# Designing a nanobody against a TetR family regulator from Ilyobacter

The surface this nanobody covers is mostly helical, with charged side chains lying beside aromatic and other nonpolar ones. It belongs to a TetR family transcriptional regulator from Ilyobacter. All structures and binding effects described here are computed, and none has been measured in a laboratory.

Target sequence: METVENGVKRDLIVEAARKTFVDKGYTATTIEDISRSGNISKGTFYNYFKSKEEIFVHILNLDVRERREKFEKILNLDLSLKKKYRYICREYLKDCFEAPDMSLYRLKVLFSNNLKDSEEIKALKYNLCYTSTQYFEKLFEMHKDELHESMQEKIKLSARGLSNHLRIFIYTFLTGEEYFGETKLKSNDELRKNIKMFKLDEITDLMEQVTIGGFLK

Starting nanobody: QVQLVESGGGSVQAGGSLRLSCAASGRTISDYPVAWFRQAPGKERENVAVIAPDGDPLYYAESVKGRFTISRDNAKNTVYLQMNSLKPEDTAVYYCAANKNPYFVSLYARDYDYWGQGTQVTVSS

Computed backbone of the complex, before any changes:
């Protein structure tokens, strides 16, 4: 059913869409923009994807795979827990600077308790949730003796606590707001205004101190 | 290398039940999502149900909700599809598939790397 040529063409459309979303933001991007970027017709686009949202969610799922690959590499480094955690924070923050509306959308999916979500969004939520949980649990197990003793005895709870703390930090970093049970989509322009005053290394230092500082000996 | 083998297919009257099994060999698949797909003649392969590694059913096609149940027994390295209240439109070849990426759920056939040979289910009116 699916040919090599169809797989290649789908991949080209995904690449064009990703570039366009990064350049213009999700809200400002049209299917015509994506089609023009990929040198295809709108009709050809619709052969592969039903909507802008479908391809956007697909791209976010591909990003989960890439993030997992990066985290596997970090876990395998011969480094302390604190240094590995700093590299993980840096990866999250790089994503925020590159495409802040994508980062906020991931938080919206994670914070949502909406049974009406499409099956694609439900899959994205599962993949996002387990990425954090699995890799923080692995990190803590590998470096158990670097944790505060009370954290050592409750690794799963401690790792999930850290993961949730990291998510709220990112929300506040992106929006400048406290989370009160609602995540509103914002344009890349609005989000970039909030984050441009920080350098990557400065905010990485702050994120590390605020989130993992109380977990360490 | 993972090998998946479906069983439990066959012919049944409308309203009847069948239980499909997907036995994995070669290595454990306990950390991997597993899906059931089906393909009727002349149609594209469609996702029927997806189960997470921990046993949570994450997806059912709308056409099968309330009638089909996906489950797994990781000690036996096996995934099941219980099909109740079968209809003629459930007639298809049913495939189980496993994703090579641990803890990564997808609804799309192209993201599954290991496939069984399929088992025929025929529902007569």
């Amino acid at each position: 059913m699916e040919t090599v040529e169809n797989g290649v063409k789908r991949d080209l459309i995904v690449e064009a869409a990703r570039k366009t979303f990064v350049d213009k933001g999700y809200t400002a991007t049209t299917i015509e923009d994506i089609s023009r970027s990929g040198n295809i017709s709108k009709g050809t686009f619709y052969n592969y994807f039903k909507s802008k949202e479908e391809i956007f969610v697909h791209i976010l799922n591909l990003d989960v795979r890439e993030r997992r690959e990066k985290f596997e590499k970090i876990l395998n480094l011969d480094l302390s827990l604190k240094k590995k955690y700093r590299y993980i924070c840096r990866e999250y923050l790089k994503d925020c600077f590159e495409a802040p509306d994508m980062s906020l959308y991931r938080l919206k999916v994670l914070f949502s308790n909406n049974l009406k979500d499409s099956e694609e969004i439900k899959a994205l939520k599962y993949n996002l949730c387990y990425t954090s949980t699995q890799y923080f649990e692995k990190l803590f197990e590998m470096h158990k003796d670097e944790l505060h003793e009370s954290m050592q005895e409750k690794i799963k709870l401690s790792a999930r606590g850290l993961s949730n703390h990291l998510r709220i930090f990112i929300y506040t970093f992106l929006t400048g707001e406290e989370y009160f049970g609602e995540t509103k989509l914002k344009s890349n322009d609005e989000l970039r205004k909030n984050i441009k005053m920080f350098k990557l290394d400065e905010i990485t230092d702050l994120m590390e101190q605020v989130t993992i500082g109380g977990f360490l000996k | 290398q993972v090998q998946l083998v479906e069983s439990g297919g066959g012919s049944v009257q409308a309203g009847g039940s069948l239980r499909l099994s997907c036995a994995a060999s070669g290595r454990t698949i306990s950390d991997y999502p597993v899906a059931w797909f089906r393909q009727a003649p002349g149609k594209e392969r469609e996702n029927v149900a997806v189960i997470a590694p921990d046993g949570d059913p994450l997806y059912y096609a709308e056409s099968v909700k309330g009638r089909f149940t996906i489950s797994r027994d990781n000690a036996k390295n096996t995934v099941y599809l219980q099909m109740n209240s079968l209809k003629p439109e459930d007639t298809a070849v049913y495939y189980c598939a496993a994703n090579k990426n641990p803890y990564f759920v997808s609804l799309y056939a192209r993201d599954y790397d290991y496939w069984g040979q399929g088992t025929q289910v025929t529902v007569s009116s």

Residues are numbered sequentially along each chain, without an antibody numbering scheme.

The target presents Arg10, Arg65 and Arg68 as positive charges, Glu119 and Glu120 as negative ones, and the rings of Tyr126 and Tyr130. The binder meets them chiefly through its third complementarity-determining loop, CDR3, with help from CDR2. Each mutant is made from the running best and compared with it, beginning with the starting nanobody.

## Tyr103Gln

What happens when glutamine replaces Tyr103 in the binder's CDR3?

Prediction: The mutant scores below the running best. Tyr103 rests against the target's Tyr130 while its backbone hydrogen-bonds to the target's Arg68. With glutamine, the binder cannot be placed reliably. Any residue could offer that backbone bond in principle, so the missing ring is the likelier cause.

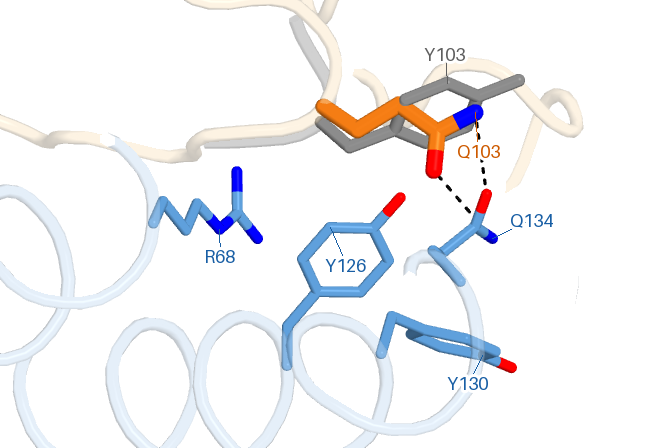
Tyr103Gln near the target's Arg68, Tyr126 and Tyr130, with the old side chain gray, the new one orange and target residues blue. Dashes in these pictures mark polar contacts in a single prediction; the text goes by what most predictions agree on, which may be fewer bonds.

## Tyr108Phe + Arg110Asn

How does CDR3 fare with one hydroxyl and one positive charge removed?

Prediction: This pair also lands below the running best. The binder's Tyr108 hydrogen-bonds to the target's Glu120, which a phenylalanine side chain cannot do, and its Arg110 lies against the like-charged Arg10 of the target. Asparagine should relieve that repulsion, yet the modelled complex becomes uncertain. Either change could be responsible.

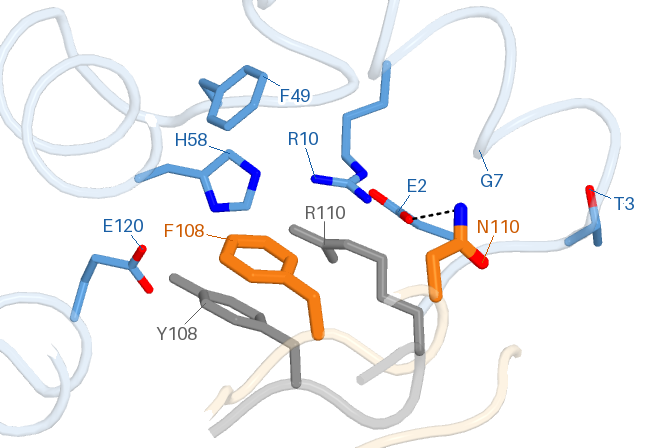
Tyr108Phe + Arg110Asn, with target residues including Arg10, His58 and Glu120.

## Asn101Glu

Suppose the binder's Asn101, also in CDR3, becomes an acid. What follows?

Prediction: The mutant scores above the starting nanobody and becomes the running best. Asparagine only grazes the target's Arg65, whereas glutamate lies against it and forms salt bridges with both Arg65 and Arg68. The longer, negative side chain appears to suit this positive patch. Elsewhere, the binder's Tyr108 gains packing against the target's Glu120.

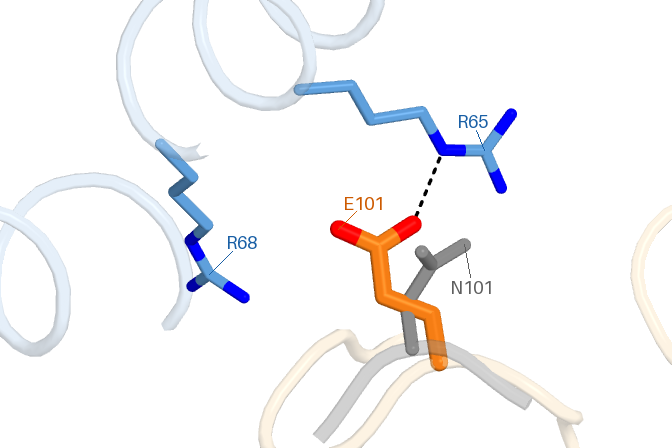
Asn101Glu beside the target's Arg65 and Arg68.

## Phe104Ile + Tyr108Ser

What if two CDR3 rings give way to smaller side chains?

Prediction: The result falls far below the running best. The binder's Phe104 nestles among the target's Asn61, Val64, Arg65 and Asn127, while Tyr108 now hydrogen-bonds to the target's Glu54 as well as Glu120. No dependable arrangement emerges for the mutant. Isoleucine lacks the flat face and serine the reach, but their effects cannot be separated.

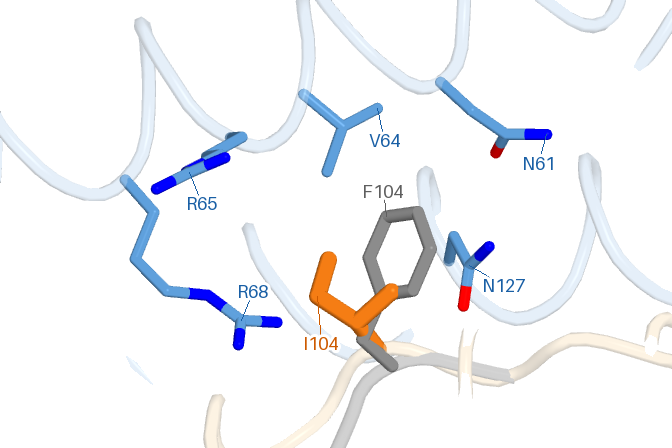
The Phe104Ile change among the target's Asn61, Val64, Arg65, Arg68 and Asn127.

## Pro102Ile + Tyr108Arg

How do isoleucine at binder position 102 and arginine at 108 compare with the residues they replace?

Prediction: Together they score far below the running best. Pro102 hydrogen-bonds through its backbone to the target's Arg68, and Tyr108 engages the target's Glu54 and Glu120. Arginine might seem a natural partner for those acids, but the binder's position becomes unclear. Losing proline may loosen the loop, losing the ring may cost packing, or both.

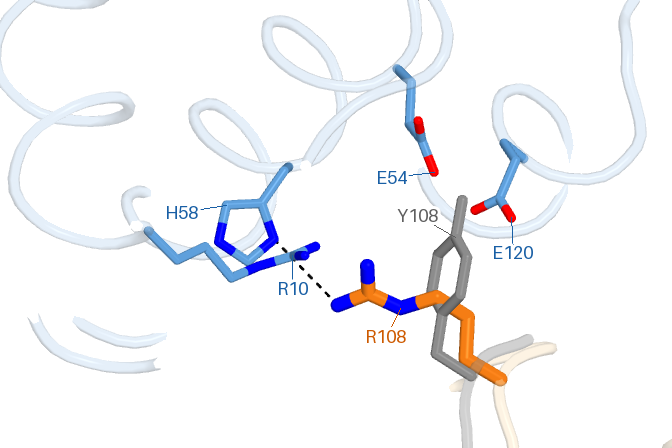
The Tyr108Arg change near the target's Arg10, Glu54, His58 and Glu120.

## Arg110Tyr

What does a neutral ring do in place of the binder's Arg110?

Prediction: It scores about level with the running best and is not kept. Tyrosine removes the like-charge encounter with the target's Arg10 and settles against Arg10 and His58. Meanwhile, the binder's Tyr108 loses its packing on the target's Glu120, which may offset the benefit.

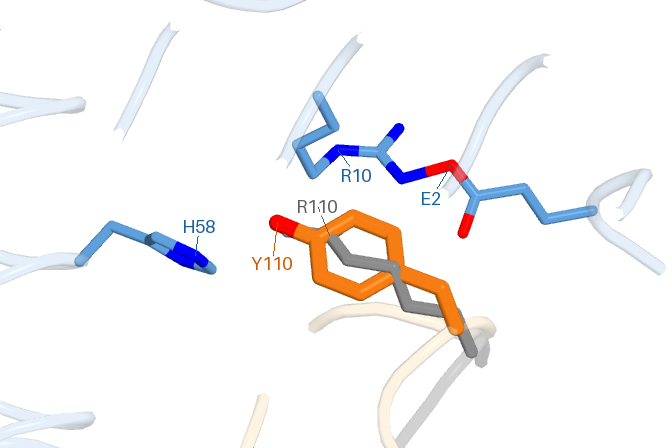
Arg110Tyr with the target's Glu2, Arg10 and His58.

## Leu107Ile

Does it matter where the side chain branches at CDR3 position 107?

Prediction: Isoleucine scores below the running best. Leucine lies along the target's Glu119 and Glu120, while isoleucine merely brushes Glu120. Even acidic residues have nonpolar stems to pack against, and branching nearer the backbone probably leaves this side chain poorly placed to cover them.

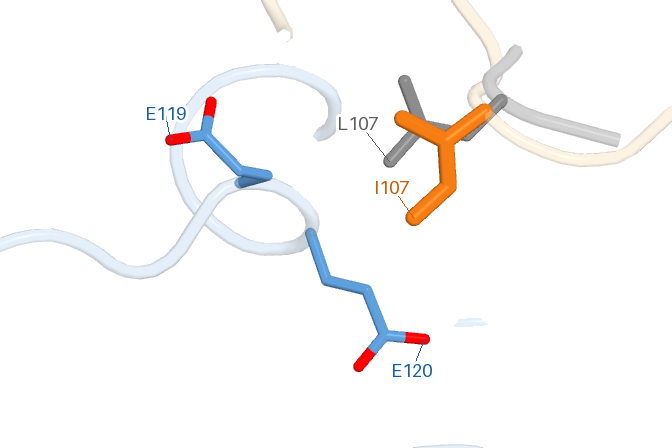
Leu107Ile next to the target's Glu119 and Glu120.

## Tyr103Arg + Phe104Leu

What becomes of the binder when these neighboring rings turn into arginine and leucine?

Prediction: The mutant drops far below the running best. The original pair spans the target from Asn61, Val64 and Arg65 to Asn127 and Tyr130, and the substitutes yield no trustworthy model of the complex. Arginine brings positive charge near the target's Arg68, and leucine offers less surface than phenylalanine. Neither can be blamed individually.

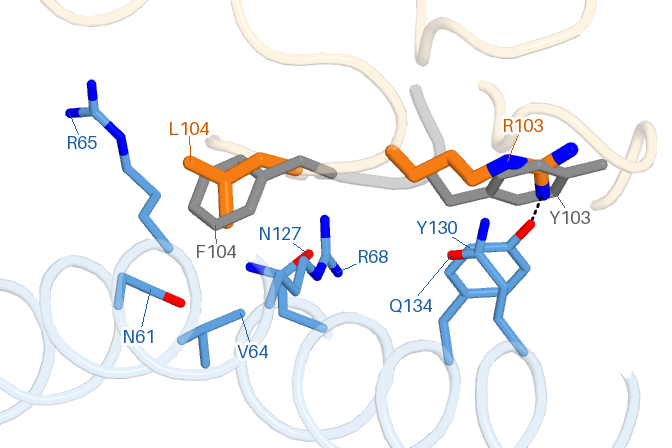
Tyr103Arg + Phe104Leu, with target residues including Val64, Arg65, Arg68 and Tyr130.

## Asp111Glu

What is the effect of lengthening the binder's Asp111 by one carbon?

Prediction: The two designs score much the same, so the running best stands. Both acids form a salt bridge with the target's Arg65, and the extra length adds no new partner in this setting.

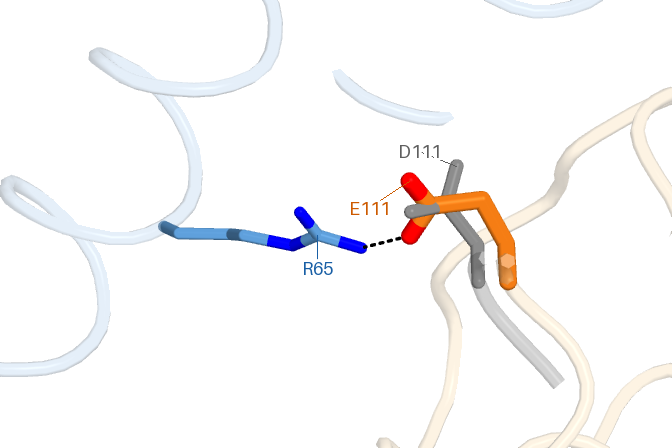
Asp111Glu facing the target's Arg65.

## Tyr103Ser

How does serine, which has a hydroxyl but no ring, serve at binder position 103?

Prediction: It scores far below the running best. Where tyrosine packs against the target's Tyr130 and makes its backbone bond to Arg68, serine leaves the binding geometry unresolved. Taken with the glutamine mutant, this suggests that polarity cannot stand in for the ring.

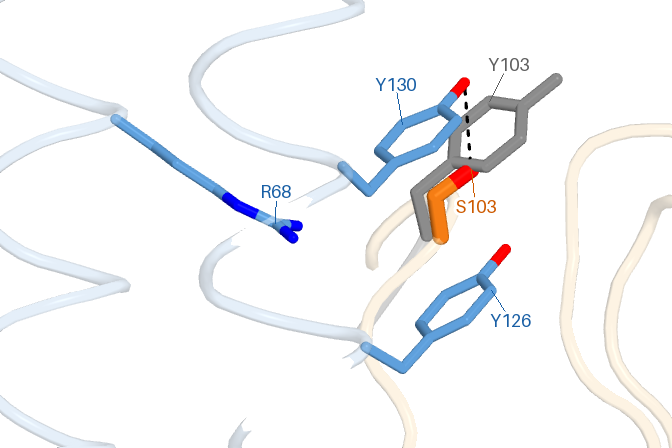
Tyr103Ser near the target's Arg68, Tyr126 and Tyr130.

## Val105Tyr

What happens when the small Val105 of CDR3 grows into tyrosine?

Prediction: The mutant scores far above the running best and takes its place. Tyrosine keeps valine's packing on the target's Ala123 and Tyr126 and its backbone bond to Asn127, and adds a hydrogen bond to the backbone of Ala123. A larger side chain with a polar tip seems to fit this stretch of helix more fully.

The surroundings shift too. The binder's Pro33, in CDR1, replaces its Ala52 against the target's Tyr126, Phe104 picks up the target's Arg68, and the binder's Asp113 pairs with the target's Arg65. Salt bridges from the binder's Lys65 to the target's Glu119, and from Glu101 to the target's Arg68, disappear.

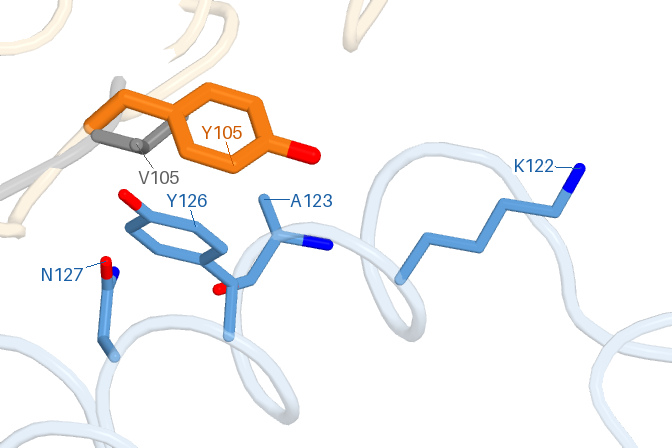
Val105Tyr with the target's Lys122, Ala123, Tyr126 and Asn127.

## Leu58Ile

How does exchanging leucine for isoleucine play out in CDR2?

Prediction: The mutant roughly ties with the running best and is set aside. The binder's Leu58 leans on the target's Tyr126, whereas isoleucine only skims Glu119. Binder residues Ala52 and Pro57 take over on Tyr126, and Glu101 regains the target's Arg68. These gains may balance the losses, which include Pro33 on Tyr126, Phe104 on Arg68 and the bond from Tyr105 to the target's Ala123.

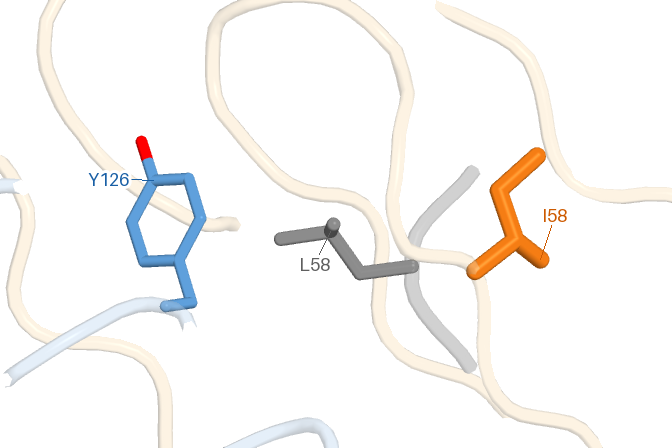
Leu58Ile beside the target's Tyr126.

## Arg110Tyr + Asp111Glu

What do these two CDR3 changes do together, with Tyr105 now present?

Prediction: The pair scores above the running best and is carried forward. Tyr110 replaces the like-charge approach to the target's Arg10 with packing on Arg10 and His58 and a hydrogen bond to Glu54. Asp111 has only slight contact with the target's His58 and Arg65 in the preceding design. Glu111 packs against and hydrogen-bonds to His58, and holds Arg65 through a salt bridge and a backbone bond. The binder's Glu101 switches its salt bridge from Arg65 to Arg68.

Each change alone made little difference before Tyr105 arrived, so the gain may depend on their pairing, on the new background, or on both.

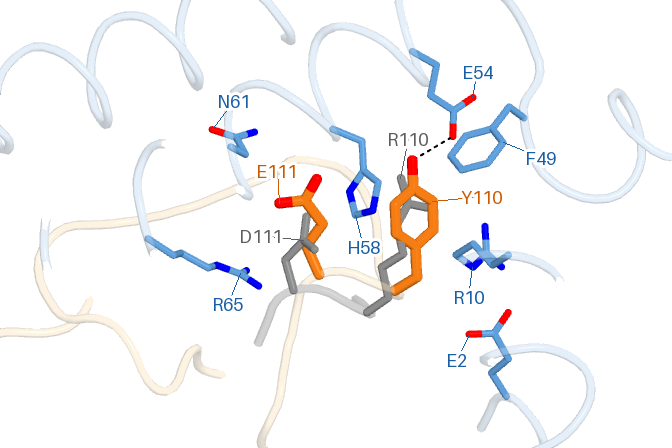
Arg110Tyr + Asp111Glu, with target residues including Arg10, Glu54, His58 and Arg65.

## Leu58Gln

What about a polar amide at the binder's position 58?

Prediction: Glutamine scores below the running best. Like isoleucine, it leaves the target's Tyr126 and barely reaches Glu119. Again the binder's Ala52 and Pro57 replace Pro33 on Tyr126, and Tyr105 loses its bond to the target's Ala123. Glu101 regains the target's Arg65, while Tyr108 stops packing on Glu54. Since isoleucine tolerates a similar rearrangement, polarity may be the cost, though the contacts do not settle it.

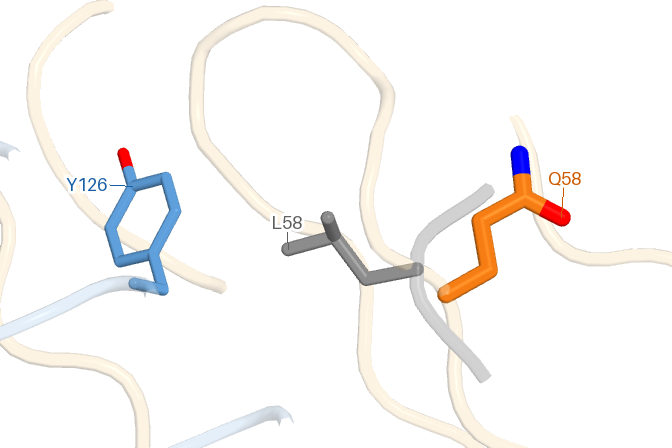
Leu58Gln beside the target's Tyr126.

## What the predictions favor

The best design overall carries Asn101Glu + Val105Tyr + Arg110Tyr + Asp111Glu. It scores far above the starting nanobody, and its interface is modelled with confidence.

Final sequence: QVQLVESGGGSVQAGGSLRLSCAASGRTISDYPVAWFRQAPGKERENVAVIAPDGDPLYYAESVKGRFTISRDNAKNTVYLQMNSLKPEDTAVYYCAANKEPYFYSLYAYEYDYWGQGTQVTVSS

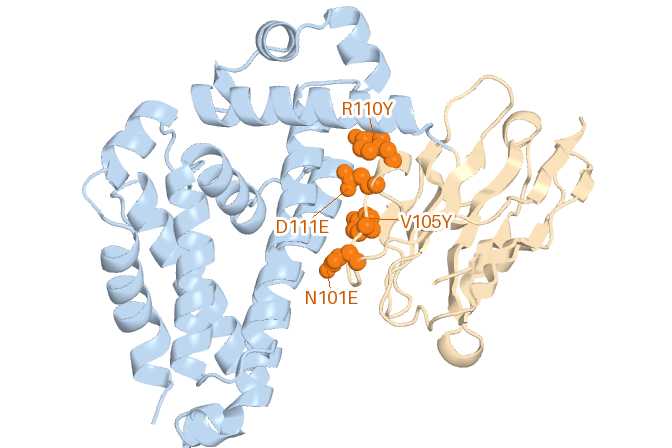
The whole final complex, with the target pale blue, the binder pale orange and the side chains that differ from the start as orange spheres.

The predictions favor an aromatic-rich CDR3 across the target's helices. The binder's Tyr103 meets Tyr130, and Tyr105, the largest gain from a single change, covers Ala123 and Tyr126. Phe104, near the target's Val64 and Asn127, and Tyr108, near Glu54 and Glu120, also seem worth keeping, as does Pro102, although these three were changed only in pairs.

The target's Arg65 and Arg68 call for acids, supplied by the binder's Glu101 and Glu111. Alongside Glu111, neutral Tyr110 suits the target's Arg10 and His58. Leucine is favored at binder position 107, against Glu119 and Glu120, and either leucine or isoleucine serves at 58.

For predicted binding, avoid replacing the ring at 103 with a polar side chain, putting isoleucine at 107 or glutamine at 58, and stripping rings from CDR3.